# A nanobody against a creatinase N-terminal domain-containing protein

The starting design is a nanobody that sits against a helical stretch of a creatinase N-terminal domain-containing protein from Brachyspira aalborgi. All structures and effects on binding here are computed, judged from predicted interfaces rather than measured.

Target: MLKITESKENKKFDYDNRIKRLRNLTKETILITKNENIFYLTGFKGTAGWLLIHNSKKYLLVDSRYFEQATKITHKTSVVLASNNYEGALFCIFILIEYF

Starting nanobody: EVQLVESGGGLVQPGGSLRLSCTASGMSSPLNLLGWYRQAPGNQRELAATITRRGRALYADSVKGRFTISRDKNTVYLQMNSLKPEDTAVYYCHLYTLDENLIAPEYWGQGTQVTVSS

The two are predicted to dock like this:
Amino acid sequence: MLKITESKENKKFDYDNRIKRLRNLTKETILITKNENIFYLTGFKGTAGWLLIHNSKKYLLVDSRYFEQATKITHKTSVVLASNNYEGALFCIFILIEYF
Amino acid sequence: EVQLVESGGGLVQPGGSLRLSCTASGMSSPLNLLGWYRQAPGNQRELAATITRRGRALYADSVKGRFTISRDKNTVYLQMNSLKPEDTAVYYCHLYTLDENLIAPEYWGQGTQVTVSS
């Protein structure tokens, strides 16, 4: 059971341009786990999170400590509640993005 | 009733190549990942690569650029190039499925030994 919430616009930085630059470097689906890179691409400042980028869509996996905060501060990001099973949540998202 | 049949392990010199295969049967859901985990002595089992039915792959950083995963329906292949002694491990075929209730059962092969040694 996967809980996902879409965050709204956040214009603190030009996050759309940052994604565009990344997509010019690679078109592969990417998993990002470094906090600094996650902050750069989404605005999320937490100490734990995984970011899956598929095309121009951002899926940010966080635990319950960060879920509500992440939905409020990130820019146009699909925030996924991974709880204690980040790998399982990642695999679920990785399968499902091919069908939506 | 889910069965995973693996093959292709062995002994190679550093810089060599091996190709692993695994065929899955008995699955009830087309929503799945087939792939490979590996376990070196004294270490925990770790993901090497996994792939969707439509061919979208995910790789561990340690193998990216050297390993290529591919899939034809329910058979998955792992082409391992530029092998290093650090790649020595038992490689397990892994099936992650997502059923209609979004329950995610996982299945494991028996494992095949890959040894990279002079």

Numbering runs sequentially along each chain, without an antibody scheme. The binder's L31, L33, L47, L58, Y96 and L98 cover a greasy target surface that includes F91, F94 and I95. Binder T52, R54 and R56 gather around target E98, while framework Y37 hydrogen-bonds to target E87. Every edit is in the binder, and each mutant is compared with the parent, the best design so far.

## CDR1 and CDR2 along the helix

What does T52->R do in CDR2?

Result: The mutant ranks far lower. T52 lies against target F94 and E98 and hydrogen-bonds to the glutamate, whereas the mutant has no reliable placement. Arginine complements the charge but probably needs more room than this site offers.

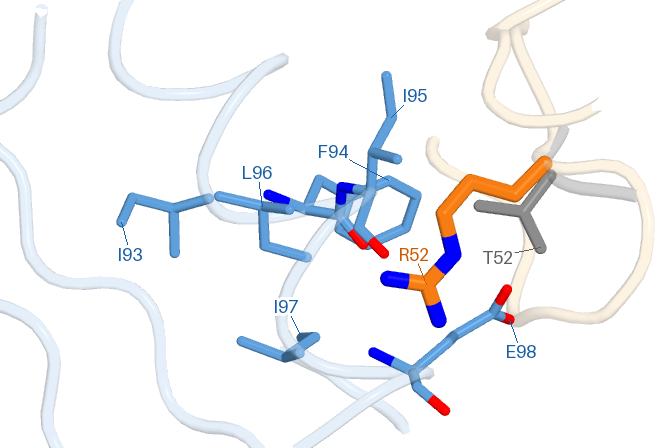
T52->R laid onto the parent's pose near target F94, I95 and E98, with the old side chain gray, the new one orange and target residues blue. These views use one predicted model apiece and draw its polar contacts as dashes; a bond that most other predictions lack is treated as absent in the text.

How about N32->T in CDR1?

Result: A large predicted loss. N32 only grazes target I95, so its contacts do not explain why the model can no longer place the binder confidently. The asparagine may help shape the loop.

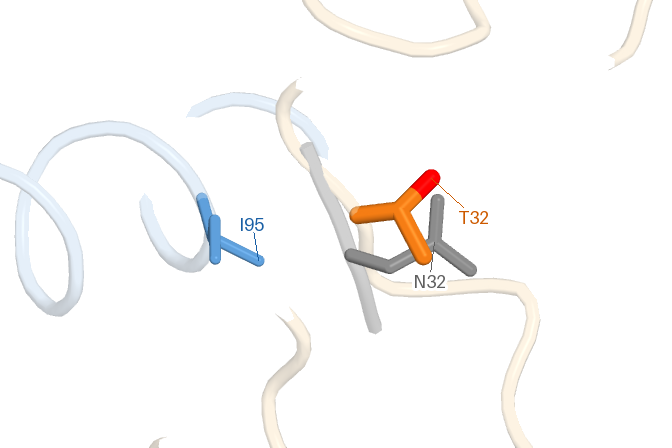
N32->T beside target I95.

What follows from L33->V + R56->K, spanning CDR1 and CDR2?

Result: The pair is predicted to be severely damaging, with no dependable pose. L33 rests on target F91, F94 and I95. R56 forms a salt bridge with target E98, hydrogen-bonds to T29 and leans on H54 and F94. Both replacements are shorter and may fall short of these partners, but their effects cannot be separated here.

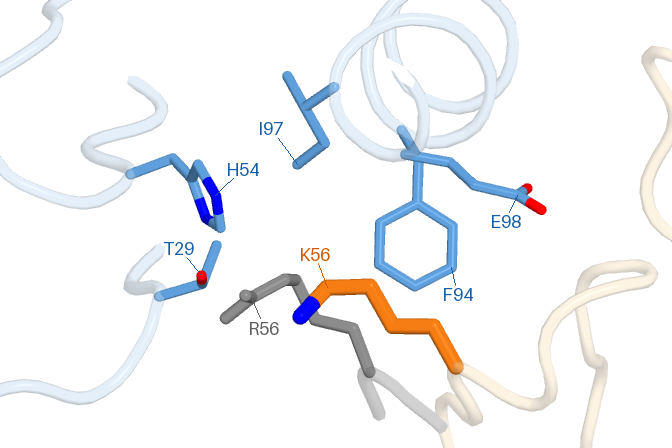
R56->K near target T29, H54, F94 and E98.

## Position 96 and the neighboring loops

What happens when Y96->F removes a hydroxyl from CDR3?

Result: This edit is expected to enhance affinity, and the mutant becomes the parent. Tyrosine hydrogen-bonds to the backbone of target G88 and touches F91 and I95. Phenylalanine gives up that bond, keeps both hydrophobic partners and also packs against G88 and C92. The hydroxyl apparently contributes less than a close fit of the ring.

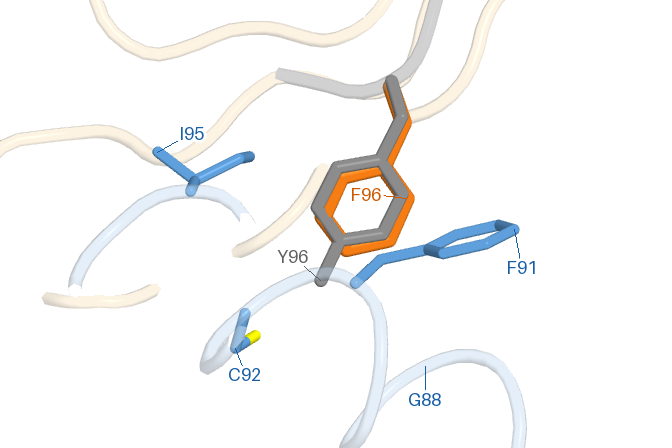
Y96->F among target G88, F91, C92 and I95.

How does T52->R fare with F96 in place?

Result: Again it ranks far lower, without a credible pose. The edit at 96 does not make up for replacing the compact hydrogen-bond partner of target E98.

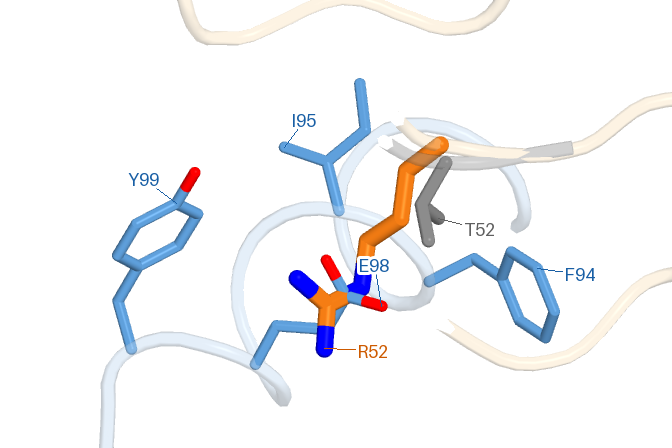
T52->R laid onto the parent's pose near target F94 and E98.

What if CDR2 takes R54->Q + R56->Q?

Result: Affinity is expected to fall sharply. In the parent, R54 hydrogen-bonds to the backbone of target E98 while R56 pairs with its carboxylate. Glutamine can donate hydrogen bonds but lacks the charge and reach, which may be why no convincing complex emerges.

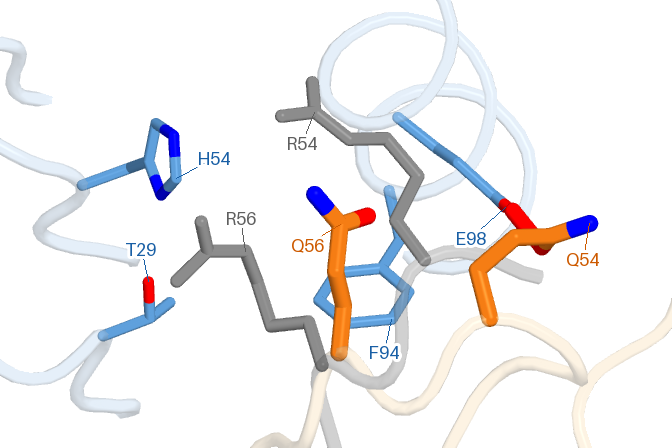
R54->Q + R56->Q near target T29, H54, F94 and E98.

Where does L31->Y + R56->K, in CDR1 and CDR2, leave the design?

Result: It ranks lower. Y31 keeps target Y99 but loses the leucine's contact with I95. K56 keeps target T29 and F94 but loses H54 and the salt bridge to E98, so a positive charge alone does not preserve that pairing. Either edit could be responsible. Since a pose survives with lysine here, L33->V may have contributed much of the earlier loss, although the parents differ.

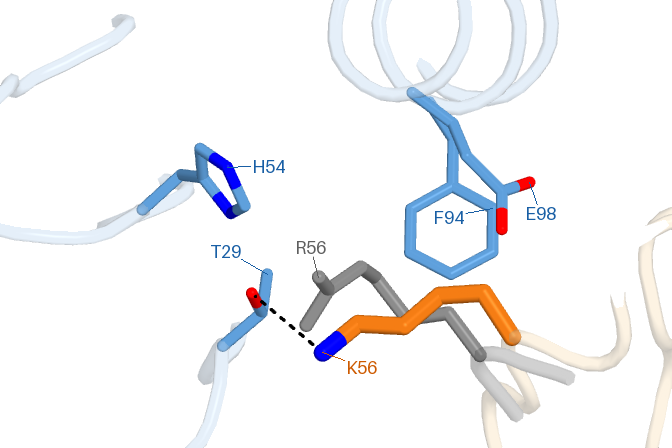
R56->K near target T29, H54, F94 and E98.

And L31->R alone?

Result: It is predicted to be tolerated, ranking about level with the parent, which is retained. Arginine touches target I95 and Y99 just as leucine does, and binder L98 picks up I95. Its hydrocarbon stem can probably stand in for leucine while the charge stays in solvent.

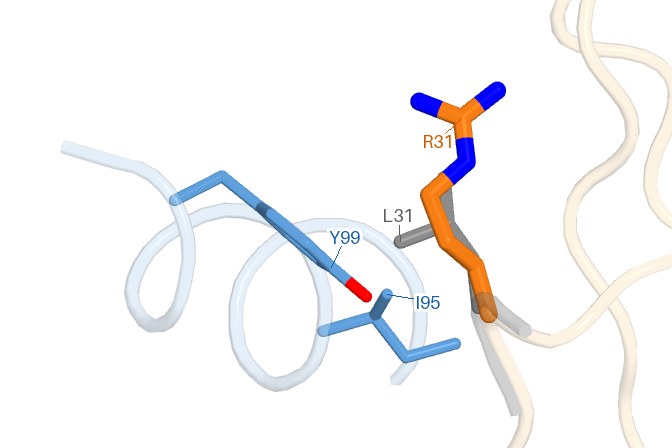
L31->R beside target I95 and Y99.

What does the same side chain do in CDR3, as F96->R?

Result: Here the predicted loss is large, and the binder's position becomes uncertain. F96 sits among target G88, F91, C92 and I95, a nonpolar setting that likely cannot satisfy a buried charge.

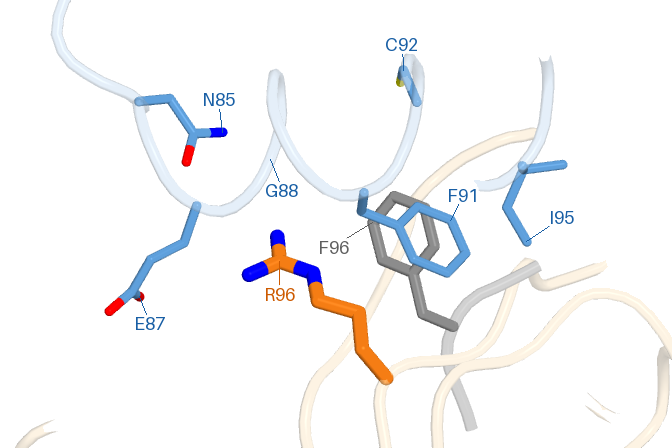
F96->R near target G88, F91, C92 and I95.

## Around the target's F91, F94 and E98

What comes of enlarging a CDR1 residue with L33->W?

Result: The mutant ranks far lower and lacks a trustworthy pose. Leucine fits against target F91, F94 and I95, where tryptophan is hydrophobic too but probably too bulky.

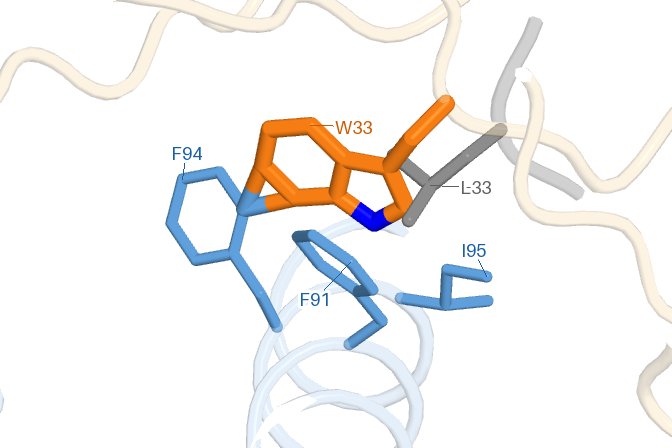
L33->W against target F91, F94 and I95.

What about R54->N + R56->L in CDR2?

Result: These edits are predicted to be highly damaging, leaving the pose unresolved. Leucine might still cover target F94, but it can form neither the salt bridge to E98 nor the hydrogen bond to T29. Asparagine may be too short to reach the E98 backbone. As with the glutamines, the individual costs are unknown.

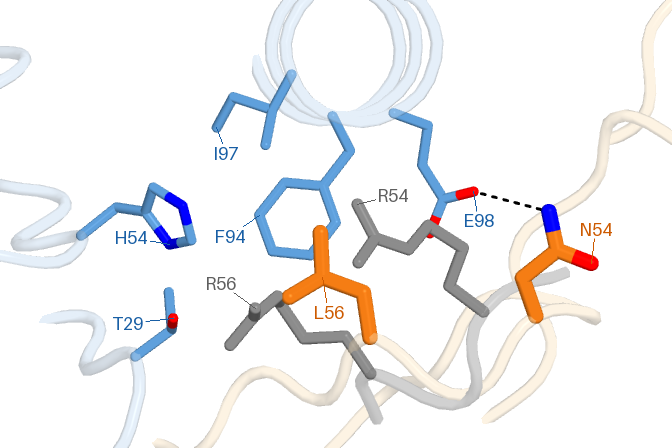
R54->N + R56->L near target T29, H54, F94 and E98.

How does L31->G + T50->I, across CDR1 and CDR2, turn out?

Result: A steep predicted loss, with no firm placement. Glycine removes the side chain that meets target I95 and Y99 and may loosen the loop. T50 only brushes target F91, yet a larger isoleucine could crowd its neighbors. Either or both may matter.

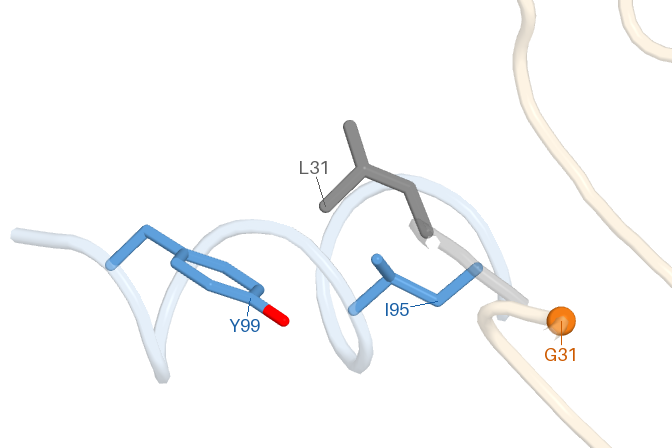
L31->G laid onto the parent's pose beside target I95 and Y99.

What does an acid do in CDR2, as T52->D?

Result: It is expected to reduce affinity greatly, and no reliable complex is found. Aspartate would put a negative charge beside target E98, where threonine offers a hydrogen bond. Together with the arginine mutants, this suggests a site suited to something small and neutral.

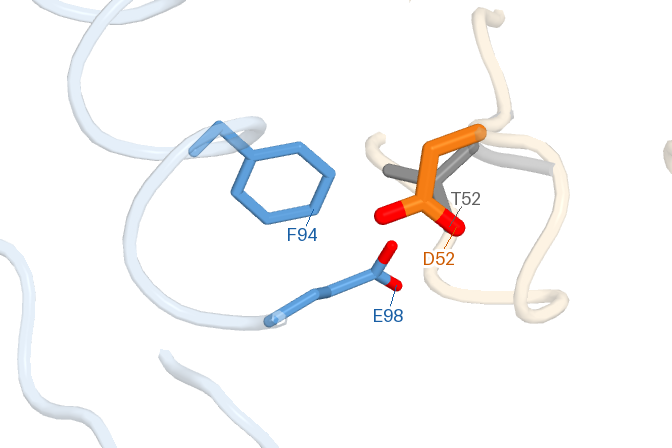
T52->D laid onto the parent's pose beside target F94 and E98.

What is the effect of L33->A + L58->I, in CDR1 and CDR2?

Result: The mutant ranks far lower and cannot be placed with confidence. Alanine would leave a gap over target F91, F94 and I95, while isoleucine changes the shape that binder position 58 presents to F94. Neither edit is isolated, though every mutant that replaces L33 has fared badly.

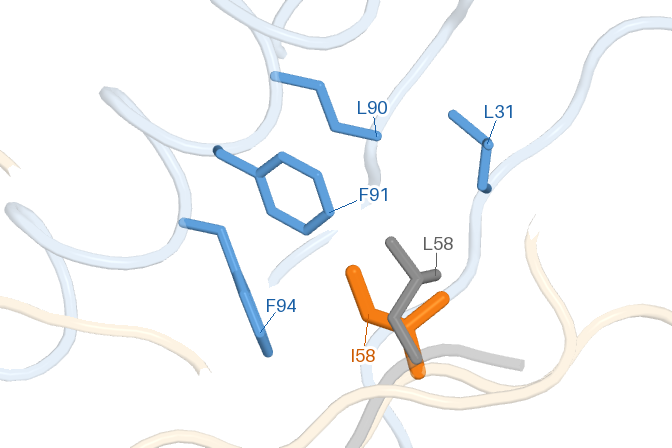
L58->I near target F91 and F94.

## CDR3 and its surroundings

What happens with F96->D?

Result: The edit is predicted to be strongly damaging, with no settled pose. It removes the ring from target F91, C92 and I95 and leaves a carboxylate that is probably costly to bury.

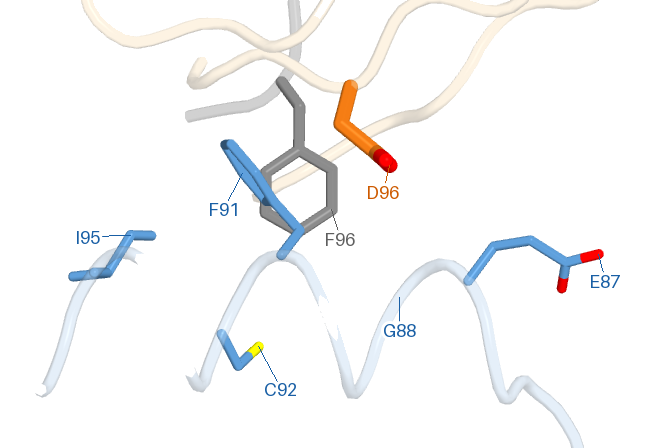
F96->D near target E87, F91, C92 and I95.

And with a larger ring, F96->W?

Result: Another large predicted loss, again without a dependable placement. The space that phenylalanine fills between target G88, F91, C92 and I95 seems too tight for a fused ring system.

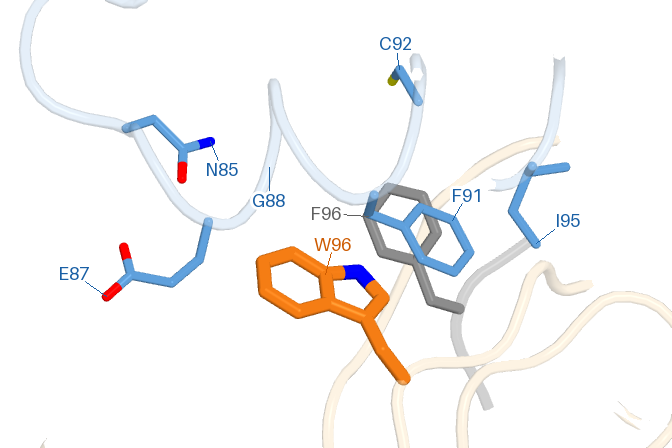
F96->W among target G88, F91, C92 and I95.

How does F96->H + P105->A, both in CDR3, compare?

Result: The pair is predicted to be advantageous and becomes the parent. H96 keeps target F91 and C92 but lets go of G88 and I95. Binder H94 now meets F91, binder L98 reaches I95, and binder L31 trades I95 for target F100. Position 105 has no consistent target contact before or after. A smaller ring or a freer backbone may let the loop resettle, but neither edit can be credited alone.

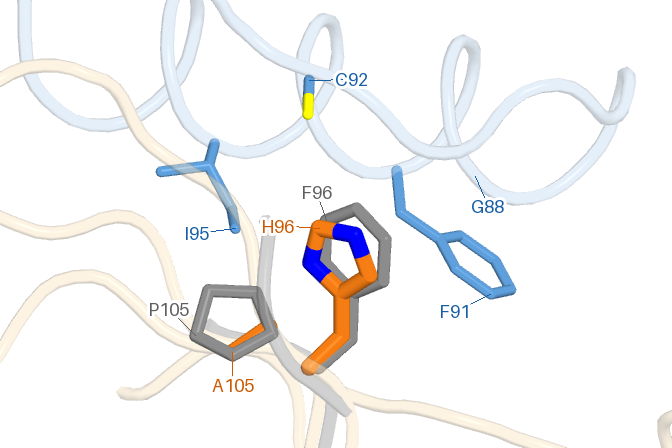
F96->H + P105->A, with the old binder laid onto the new pose, near target G88, F91, C92 and I95.

What do R53->W + A104->P do in CDR2 and CDR3?

Result: The mutant ranks lower and adopts a different pose. R53's backbone hydrogen bond to target Y99 gives way to W53 packing on I95 and E98. A104's backbone bond with target L81 gives way to P104 touching F91. Proline has no amide hydrogen and may disrupt that backbone pairing, though the tryptophan could also drive the shift.

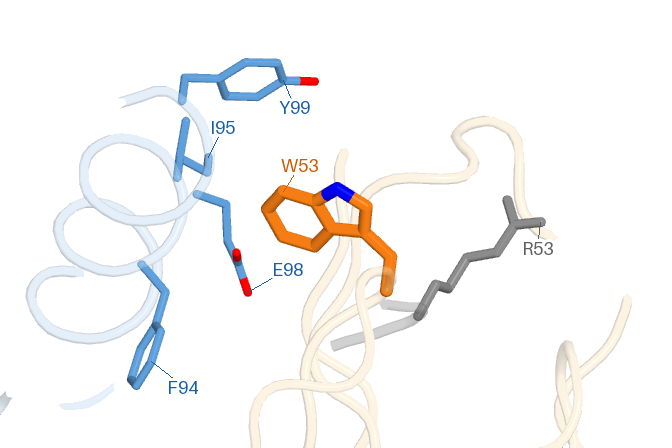
R53->W, with the old binder laid onto the new pose, near target I95, E98 and Y99.

## The whole interface

The best design carries Y96->H + P105->A, reached by way of F96. It ranks far higher than the start, and its predicted interface is moderately confident.

Final nanobody: EVQLVESGGGLVQPGGSLRLSCTASGMSSPLNLLGWYRQAPGNQRELAATITRRGRALYADSVKGRFTISRDKNTVYLQMNSLKPEDTAVYYCHLHTLDENLIAAEYWGQGTQVTVSS

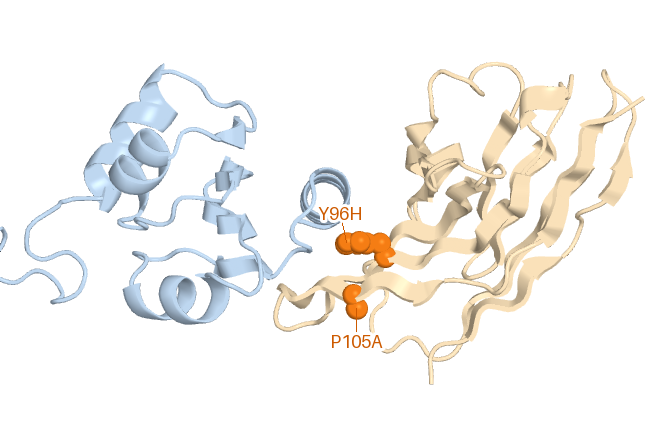
The final complex, with the target pale blue, the binder pale orange and side chains that differ from the start as orange spheres.

The predictions favor closely fitted hydrophobic cover for target F91, F94 and I95, supplied by binder L33 with L47, L58 and L98. Position 96 suits a single ring: phenylalanine, or histidine alongside A105. Position 31 accepts leucine or arginine against target Y99.

Around target E98, they favor a small, neutral T52 and arginines at 54 and 56, although those arginines were only changed in pairs of edits. The best design also retains N32, the hydrogen bond from Y37 to target E87, and backbone bonds from binder L102 and A104 to target L81. The predictions argue against charged residues at 52 or 96, tryptophan at 33 or 96 and threonine at 32, and, less directly, against shrinking L33 or placing proline at 104.